# Fitting a helical minibinder to a Streptomyces dehydrogenase

The site on this Streptomyces dehydrogenase posed a mixed chemical problem. Its strands and loops place aromatic and aliphatic side chains beside charged ones, so a binder must cover greasy surface without cutting polar groups off from water or a partner. All effects described here come from a structure prediction model, structures and outcomes alike, and real binding may differ.

Target sequence: MSASSSGPVGSWTGTVSYDKQVDAYTANFADDGSVSMDTEKSSGSGNWTATESDAFHFTVREVFKGQQISPTGKTVAYIQIEVDARLSGSEFSGSGKATVYGTDGSVVYSTVAETTARRSG

Starting binder, 65 residues: QLVFPPSLSKEERERLENLLKEPSGFLYILFRGFLEELAKTPEGRKFAEAFRKRFREVVEERRKQ

Modelled complex:
């Protein structure tokens, strides 16, 4: 048997969906437990941990590249993303939660999110 | 064309209009709670549904481009 891979370590291209909306992202999982995630309008970083041999949990704090203001006038600080994911071959899928925080620390909105991703190299 | 409820301020209207210019999934999260509050009245409900429909149409058009 060959040496095993390091779970989700590596680069990924994926999509996240909520309420029929879909957004694309790229992500990089490092073997030190860090993760980065980038979309058209945001970038972020966070951490991941293995939960089973084929499963992992990750969290990312995404910050918009330009200032965003909610419809009620709250300045957005970041989106907290928390996902439980499962690996299958060169793909993973997962579900979790996205929570938008304002600069005053309040929750602007929170929703369930689903994601799938494929290794990109 | 969207008909904005008179209860929305000029600023709220402008922010909603700006979201339609370059929509993305992460931007969608910013207005869901606001639309749910508007939907507590019949007028706001009509607007919320129309806005969601328009948002999905714009996202779909961008995806096909």
């Amino acid at each position: 048997m060959s040496a095993s891979s390091s779970g989700p370590v590596g680069s990924w291209t994926g999509t996240v969906s909520y309420d029929k909306q879909v957004d694309a992202y790229t992500a990089n999982f490092a073997d030190d437990g860090s993760v980065s995630m980038d979309t058209e309008k945001s970038s972020g970083s966070g951490n991941w941990t293995a939960t089973e041999s084929d499963a992992f949990h990750f969290t990312v704090r995404e910050v918009f590249k330009g200032q965003q203001i909610s419809p009620t006038g709250k300045t957005v600080a970041y989106i907290q993303i928390e996902v439980d994911a499962r690996l299958s071959g060169s793909e993973f899928s997962g579900s979790g939660k996205a929570t938008v925080y304002g600069t005053d620390g309040s929750v602007v909105y929170s929703t369930v999110a689903e994601t799938t991703a494929r290794r990109s190299g | 064309q969207l008909v904005f409820p008179p209860s929305l301020s000029k600023e709220e209207r402008e922010r909603l209009e700006n979201l339609l210019k370059e929509p993305s999934g992460f931007l969608y999260i910013l207005f869901r709670g606001f639309l749910e509050e508007l939907a507590k009245t019949p007028e706001g409900r009509k607007f919320a549904e129309a806005f969601r429909k328009r948002f999905r149409e714009v996202v779909e058009e961008r995806r096909k481009q």

Each variant was made from the best design so far, called the parent, and compared with it. Mutations always refer to the binder.

## The second and third helices

The starting binder had no reliably predicted position on the target, so its residues had no assignable contacts. Glu36Asp shortened an acidic side chain in the second helix. The score was essentially unchanged, the binder remained unplaced, and the parent stayed.

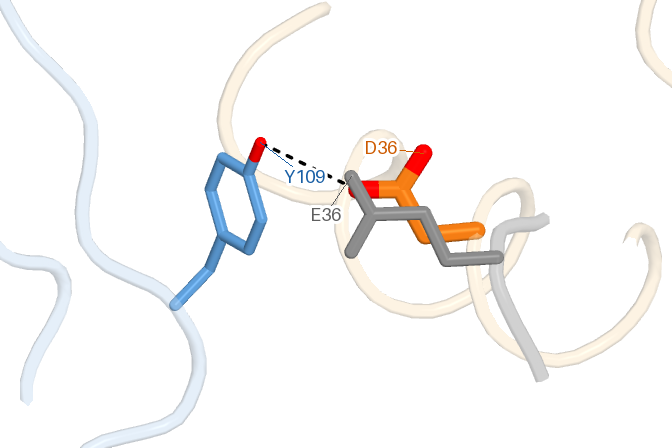
Glu36Asp near target Tyr109, with the old side chain gray, the new one orange and target residues blue. Here and below, any dashes link polar atoms that lie close in one sampled model; the discussion ignores those that don't recur across predictions.

Arg56Glu reversed a charge in the third helix, again at a residue without known partners. Predicted binding hardly moved. No dependable complex emerged, and the mutation was dropped.

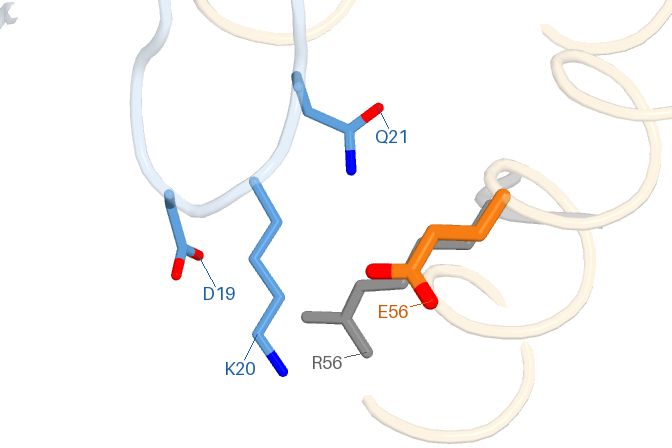
Arg56Glu with target Asp19, Lys20 and Gln21.

Glu22Asp/Ile29Met/Phe34Lys altered one loop residue and two hydrophobic residues of the second helix, none with established contacts. This variant was inferior by the score and was discarded. With neither design placed reliably, contacts could not explain why.

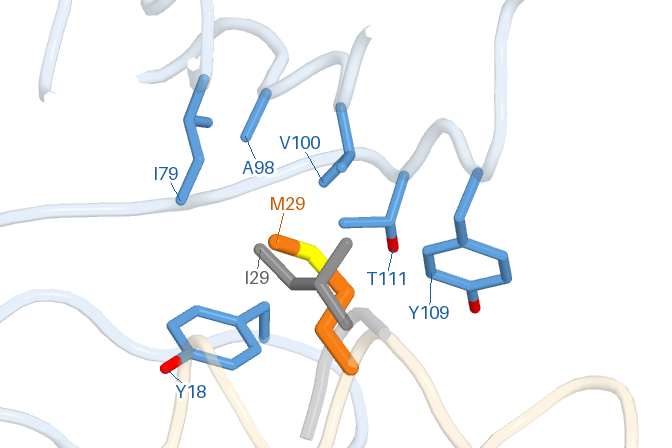
Ile29Met with target Tyr18, Ile79, Val100 and Tyr109.

Phe26Met exchanged a rigid ring at the start of the second helix, also without defined partners, for a flexible chain. It was predicted to improve binding and became the parent. The binder now had a defined position: Met26 lay against target Tyr18, Glu62, Phe64 and Ile79, and its backbone hydrogen-bonded to target Asp23. A slimmer side chain probably fitted among these residues more easily than a ring.

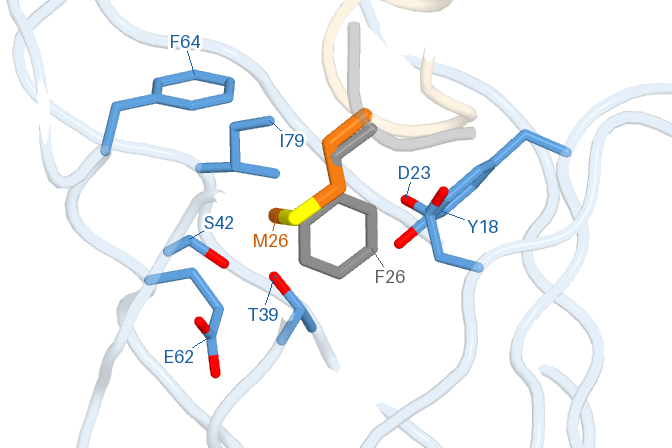
Phe26Met with target Tyr18, Asp23, Glu62, Phe64 and Ile79.

## Around target Phe64 and Pro71

Gly25His/Leu30Met changed a loop glycine whose backbone hydrogen-bonded to target Asp23, and a leucine nestled against target Phe64, Gln68, Val76 and Val100. The pair was predicted to impair binding severely and was rejected. The model could no longer place the binder. Crowding at the glycine or a poorer fit at the leucine could each have been responsible.

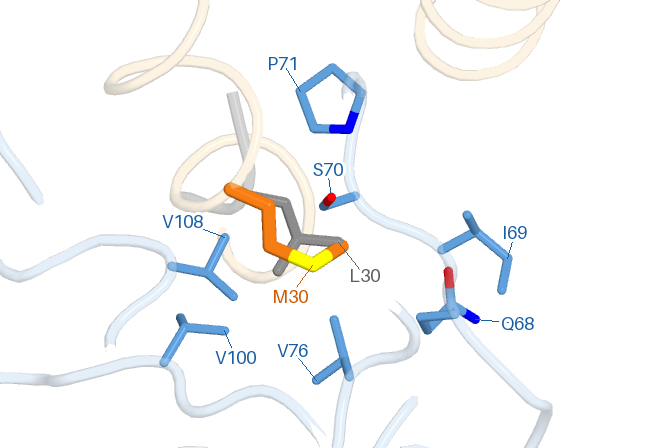
Leu30Met with target Gln68, Val76 and Val100.

Arg15Met replaced a first-helix arginine that rested on target Pro71 and hydrogen-bonded to its backbone. The variant scored as inferior, so arginine stayed. The complex became uncertain, perhaps because methionine offered a nonpolar chain but no hydrogen-bond donor.

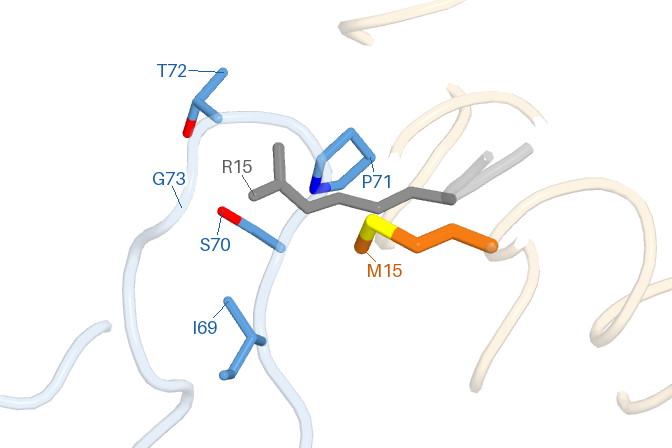
Arg15Met beside the target loop from Ile69 to Gly73.

Arg15Lys changed the same contact with target Pro71 while keeping the positive charge. It was predicted to impair binding and was set aside. Again there was no reliable complex. Charge alone seemed insufficient, which suggested that the reach and flat, hydrogen-bonding guanidinium group of arginine mattered.

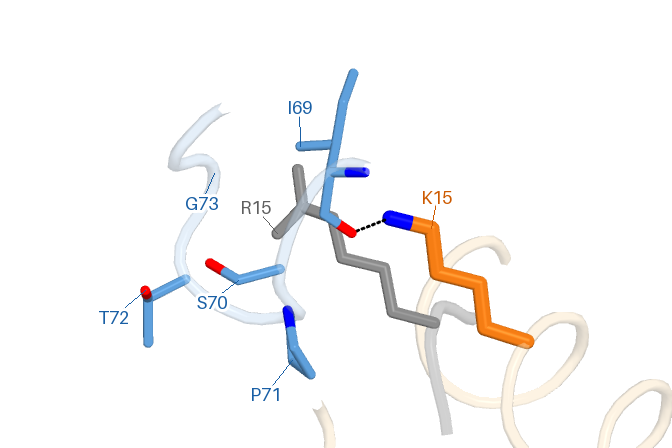
Arg15Lys beside target Ser70, Pro71 and Thr72.

Leu27Met/Leu30Met/Gly33Gln involved three second-helix residues. Leu27 touched target Lys41, Phe64 and Gln68, Leu30 sat in its patch by target Phe64 and Val76, and Gly33 grazed target Tyr109. By the score, the combination was inferior, and the parent stood. The binder lost its defined position, though no single mutation could be blamed.

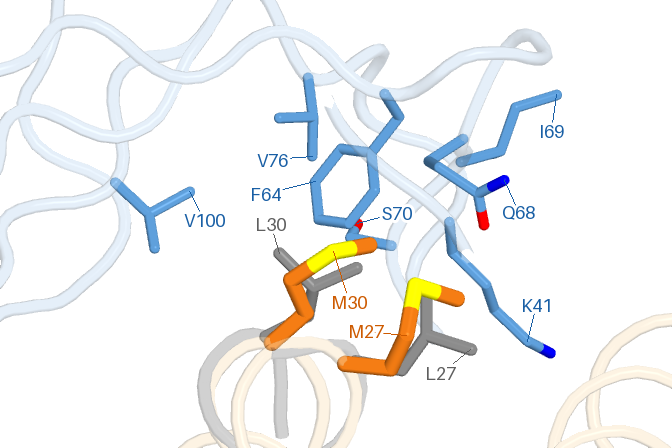
Leu27Met and Leu30Met with target Lys41, Phe64, Gln68 and Val76.

## Target Lys41, Asp19 and Tyr109

Glu22Asn/Leu27Glu changed two neighbors of target Lys41: the loop residue Glu22, which formed a salt bridge with it, and Leu27, which lay against it and target Phe64 and Gln68. The pair was predicted to improve binding greatly, and both mutations were carried forward. Glu27 took over the salt bridge, while Asn22 made a backbone hydrogen bond with the same lysine.

Binder Arg15, Leu16 and Ser24 also gained contacts with target Gly73, Pro71 and Glu40, respectively. Meanwhile Gly25 lost its bond to target Asp23, and Met26 drew away from target Tyr18 and Glu62. An acid held on the helix may have been a better partner for the lysine than one on a loop, but neither mutation was tested alone.

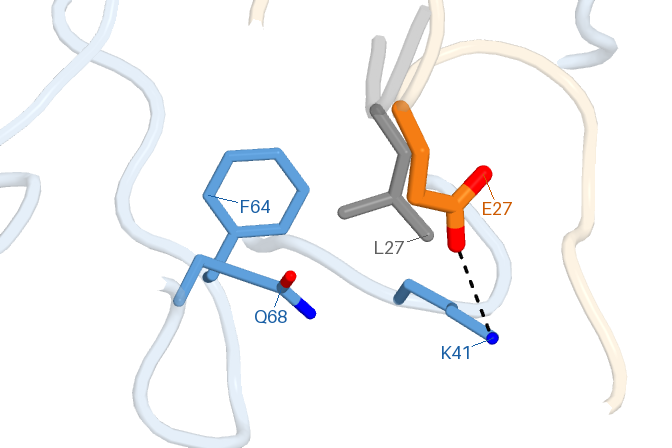
Leu27Glu with target Lys41, Phe64 and Gln68.

Phe31Met/Glu36Leu removed a ring that rested on target Pro71 and an acid that touched and hydrogen-bonded to target Tyr109. This variant was far inferior by the score and was not kept. No trustworthy complex remained. Aromatic rings pack well against proline, and leucine cannot hydrogen-bond through its side chain, so either loss may have mattered.

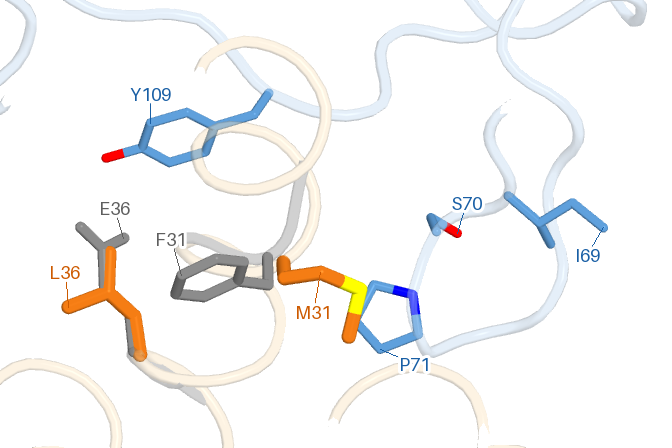
Phe31Met and Glu36Leu with target Pro71 and Tyr109, the variant laid onto the parent's pose.

Tyr28Arg/Arg32Glu/Phe34Tyr ran along the second helix. Tyr28 touched target Asp19 and Gln21, Arg32 formed a salt bridge with target Asp19 and a hydrogen bond with target Tyr109, and Phe34 lay on target Pro71 and Thr72. The trio proved superior by the score and became the parent.

Arg28 kept the tyrosine's neighbors and added a hydrogen bond to the backbone of target Asp19. Glu32 still touched target Asp19 and Tyr109 but lost both polar bonds, while Tyr34 preserved the ring's contacts. The new backbone bond may have helped, although the contacts did not clearly explain a net gain.

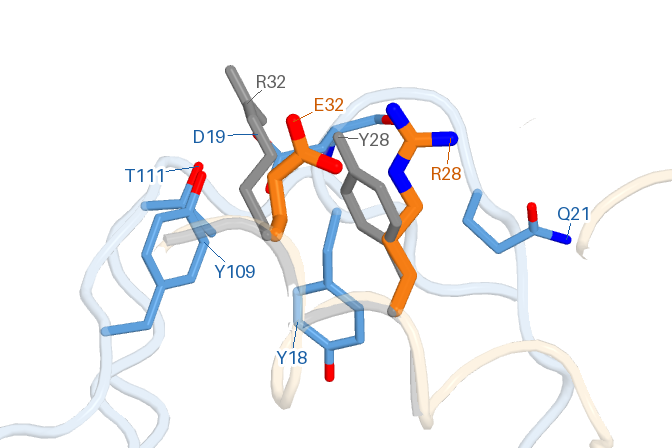
Tyr28Arg and Arg32Glu with target Asp19, Gln21 and Tyr109.

## Across the contact face

Leu30Met was next made alone, at the leucine packed against target Phe64, Gln68 and Val76. It was predicted to impair binding sharply, and leucine was retained. The binder again had no dependable position. This patch apparently preferred a compact, branched shape to a longer chain of similar greasiness, which may also have contributed to the earlier results with Met30.

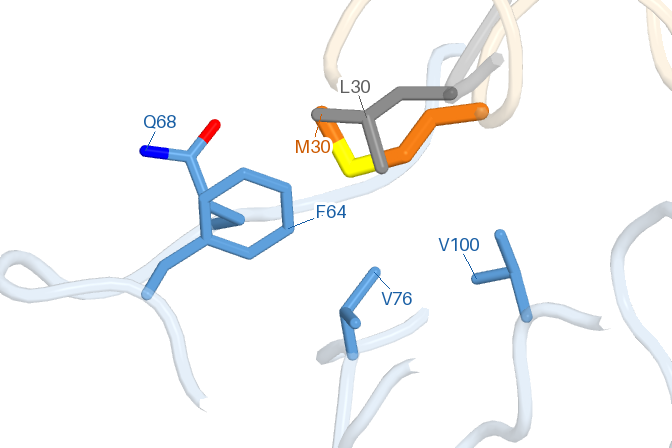
Leu30Met with target Phe64, Gln68, Val76 and Val100.

Arg15Trp/Arg28Tyr replaced two arginines that hydrogen-bonded to the target backbone, one at Pro71 and the other at Asp19. The score judged the variant far inferior, and it was abandoned. The complex was no longer well defined. Tyr28 had been tolerated in earlier parents, so suspicion fell more on the bulky tryptophan, though the pair did not isolate it.

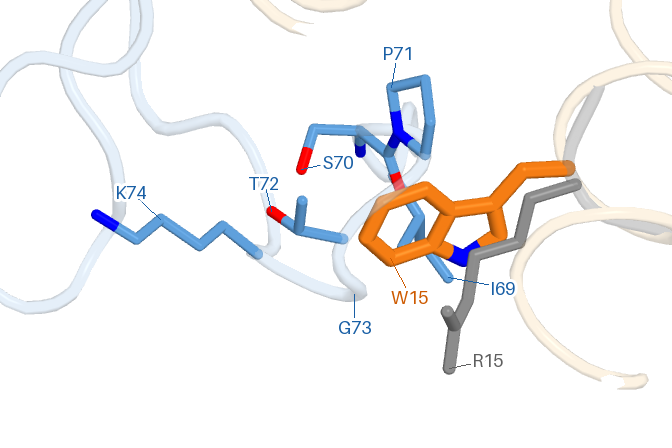
Arg15Trp beside target Pro71 and Gly73, the variant laid onto the parent's pose.

Glu36Lys reversed the charge of the residue hydrogen-bonded to target Tyr109. It was predicted to improve binding and was adopted. Lys36 kept a hydrogen bond to that tyrosine and added a salt bridge with target Asp19, while binder Met26 and Phe55 lost packing against target Asp23 and Gln21, respectively. The lysine probably supplied the countercharge that the aspartate had lost with Arg32.

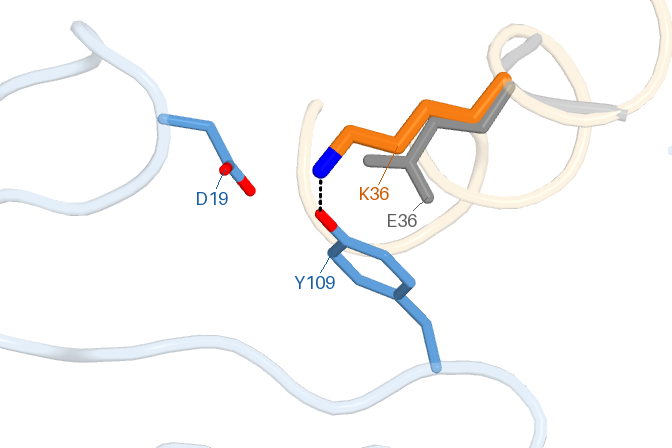
Glu36Lys with target Asp19 and Tyr109.

## The loop and first turn of the second helix

Met26Leu changed a residue that touched target Ser42 and Phe64 and made a backbone hydrogen bond with target Asp23. The score was about level, so methionine remained. Leu26 packed against target Tyr18, Phe64 and Ile79, without the hydrogen bond. Either aliphatic side chain appeared to serve here, in contrast to position 30.

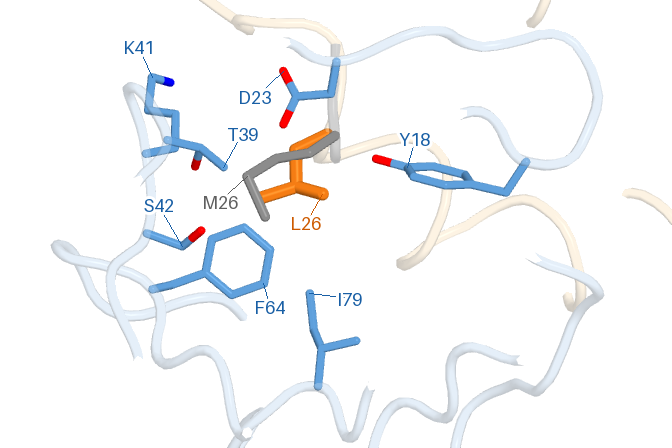
Met26Leu with target Tyr18, Asp23, Ser42, Phe64 and Ile79.

Ser24Leu/Gly25Ala enlarged two loop residues. Ser24 lay against target Glu40 and Lys41, and Gly25 brushed target Gln21 and Asp23. Together the mutations were predicted to impair binding heavily, and neither was kept. The binder shifted, and neither new side chain found a steady partner. Met26 moved onto target Pro71, and Asn22 lost its bond to target Lys41. The loop may have had no room for the added bulk.

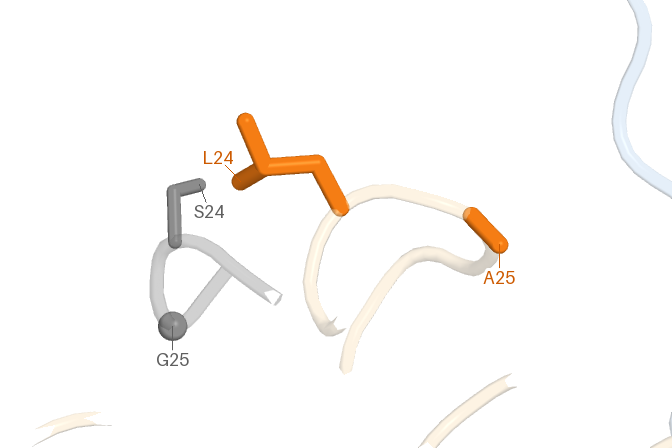
Ser24Leu and Gly25Ala, with the old binder laid onto the new pose and no target residue close enough to draw.

Gly25Gln changed only the glycine beside target Gln21 and Asp23. By the score it was far inferior, and the parent was retained. The binder shifted again, leaving Gln25 in faint contact with target Gln68, while Asn22 and Ser24 let go of target Lys41. Every variant with a side chain at position 25 had fared badly, suggesting a need for glycine's small size or backbone freedom.

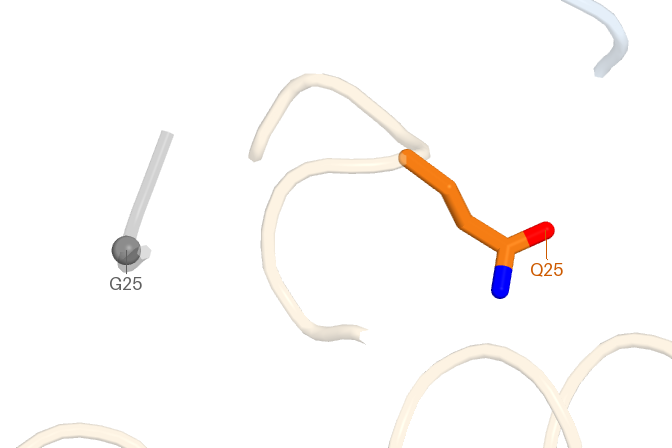
Gly25Gln, with the old binder laid onto the new pose and no target residue close enough to draw.

## What the site favors

The best design carried Glu22Asn/Phe26Met/Leu27Glu/Tyr28Arg/Arg32Glu/Phe34Tyr/Glu36Lys. It was far superior to the start by the score, with a confidently predicted interface.

Final binder: QLVFPPSLSKEERERLENLLKNPSGMERILFEGYLKELAKTPEGRKFAEAFRKRFREVVEERRKQ

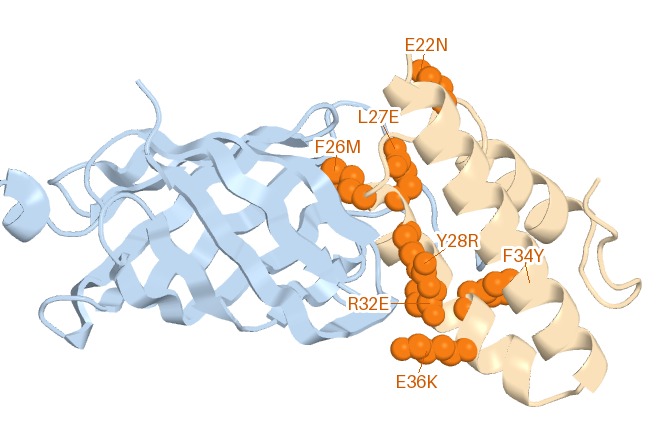
The whole final complex, with the target pale blue, the binder pale orange and side chains that differ from the start as orange spheres.

The predictions favor an aliphatic center on the binder's second helix: methionine or leucine at 26 against target Phe64, and leucine at 30 against target Phe64 and Val76. Ile29, never mutated alone, covered target Tyr18, Ile79, Val100, Tyr109 and Thr111. Around target Pro71, the model favors arginine at 15 for its backbone hydrogen bond, accompanied by Leu16, Leu19 and aromatic rings at 31 and 34.

At the rim, the predictions favor matched polar partners. Binder Glu27 and Asn22 engaged target Lys41, Arg28 reached the backbone of target Asp19, and Lys36 bridged target Asp19 and Tyr109. In the third helix, Arg62 and Arg63 formed salt bridges with target Glu40 and Asp23, respectively, although neither was tested and Arg62 sat near the like charge of target Lys41.

The changes to avoid, according to these predictions, are phenylalanine at 26, methionine at 30, replacement of Arg15 even by lysine, and added bulk at Gly25.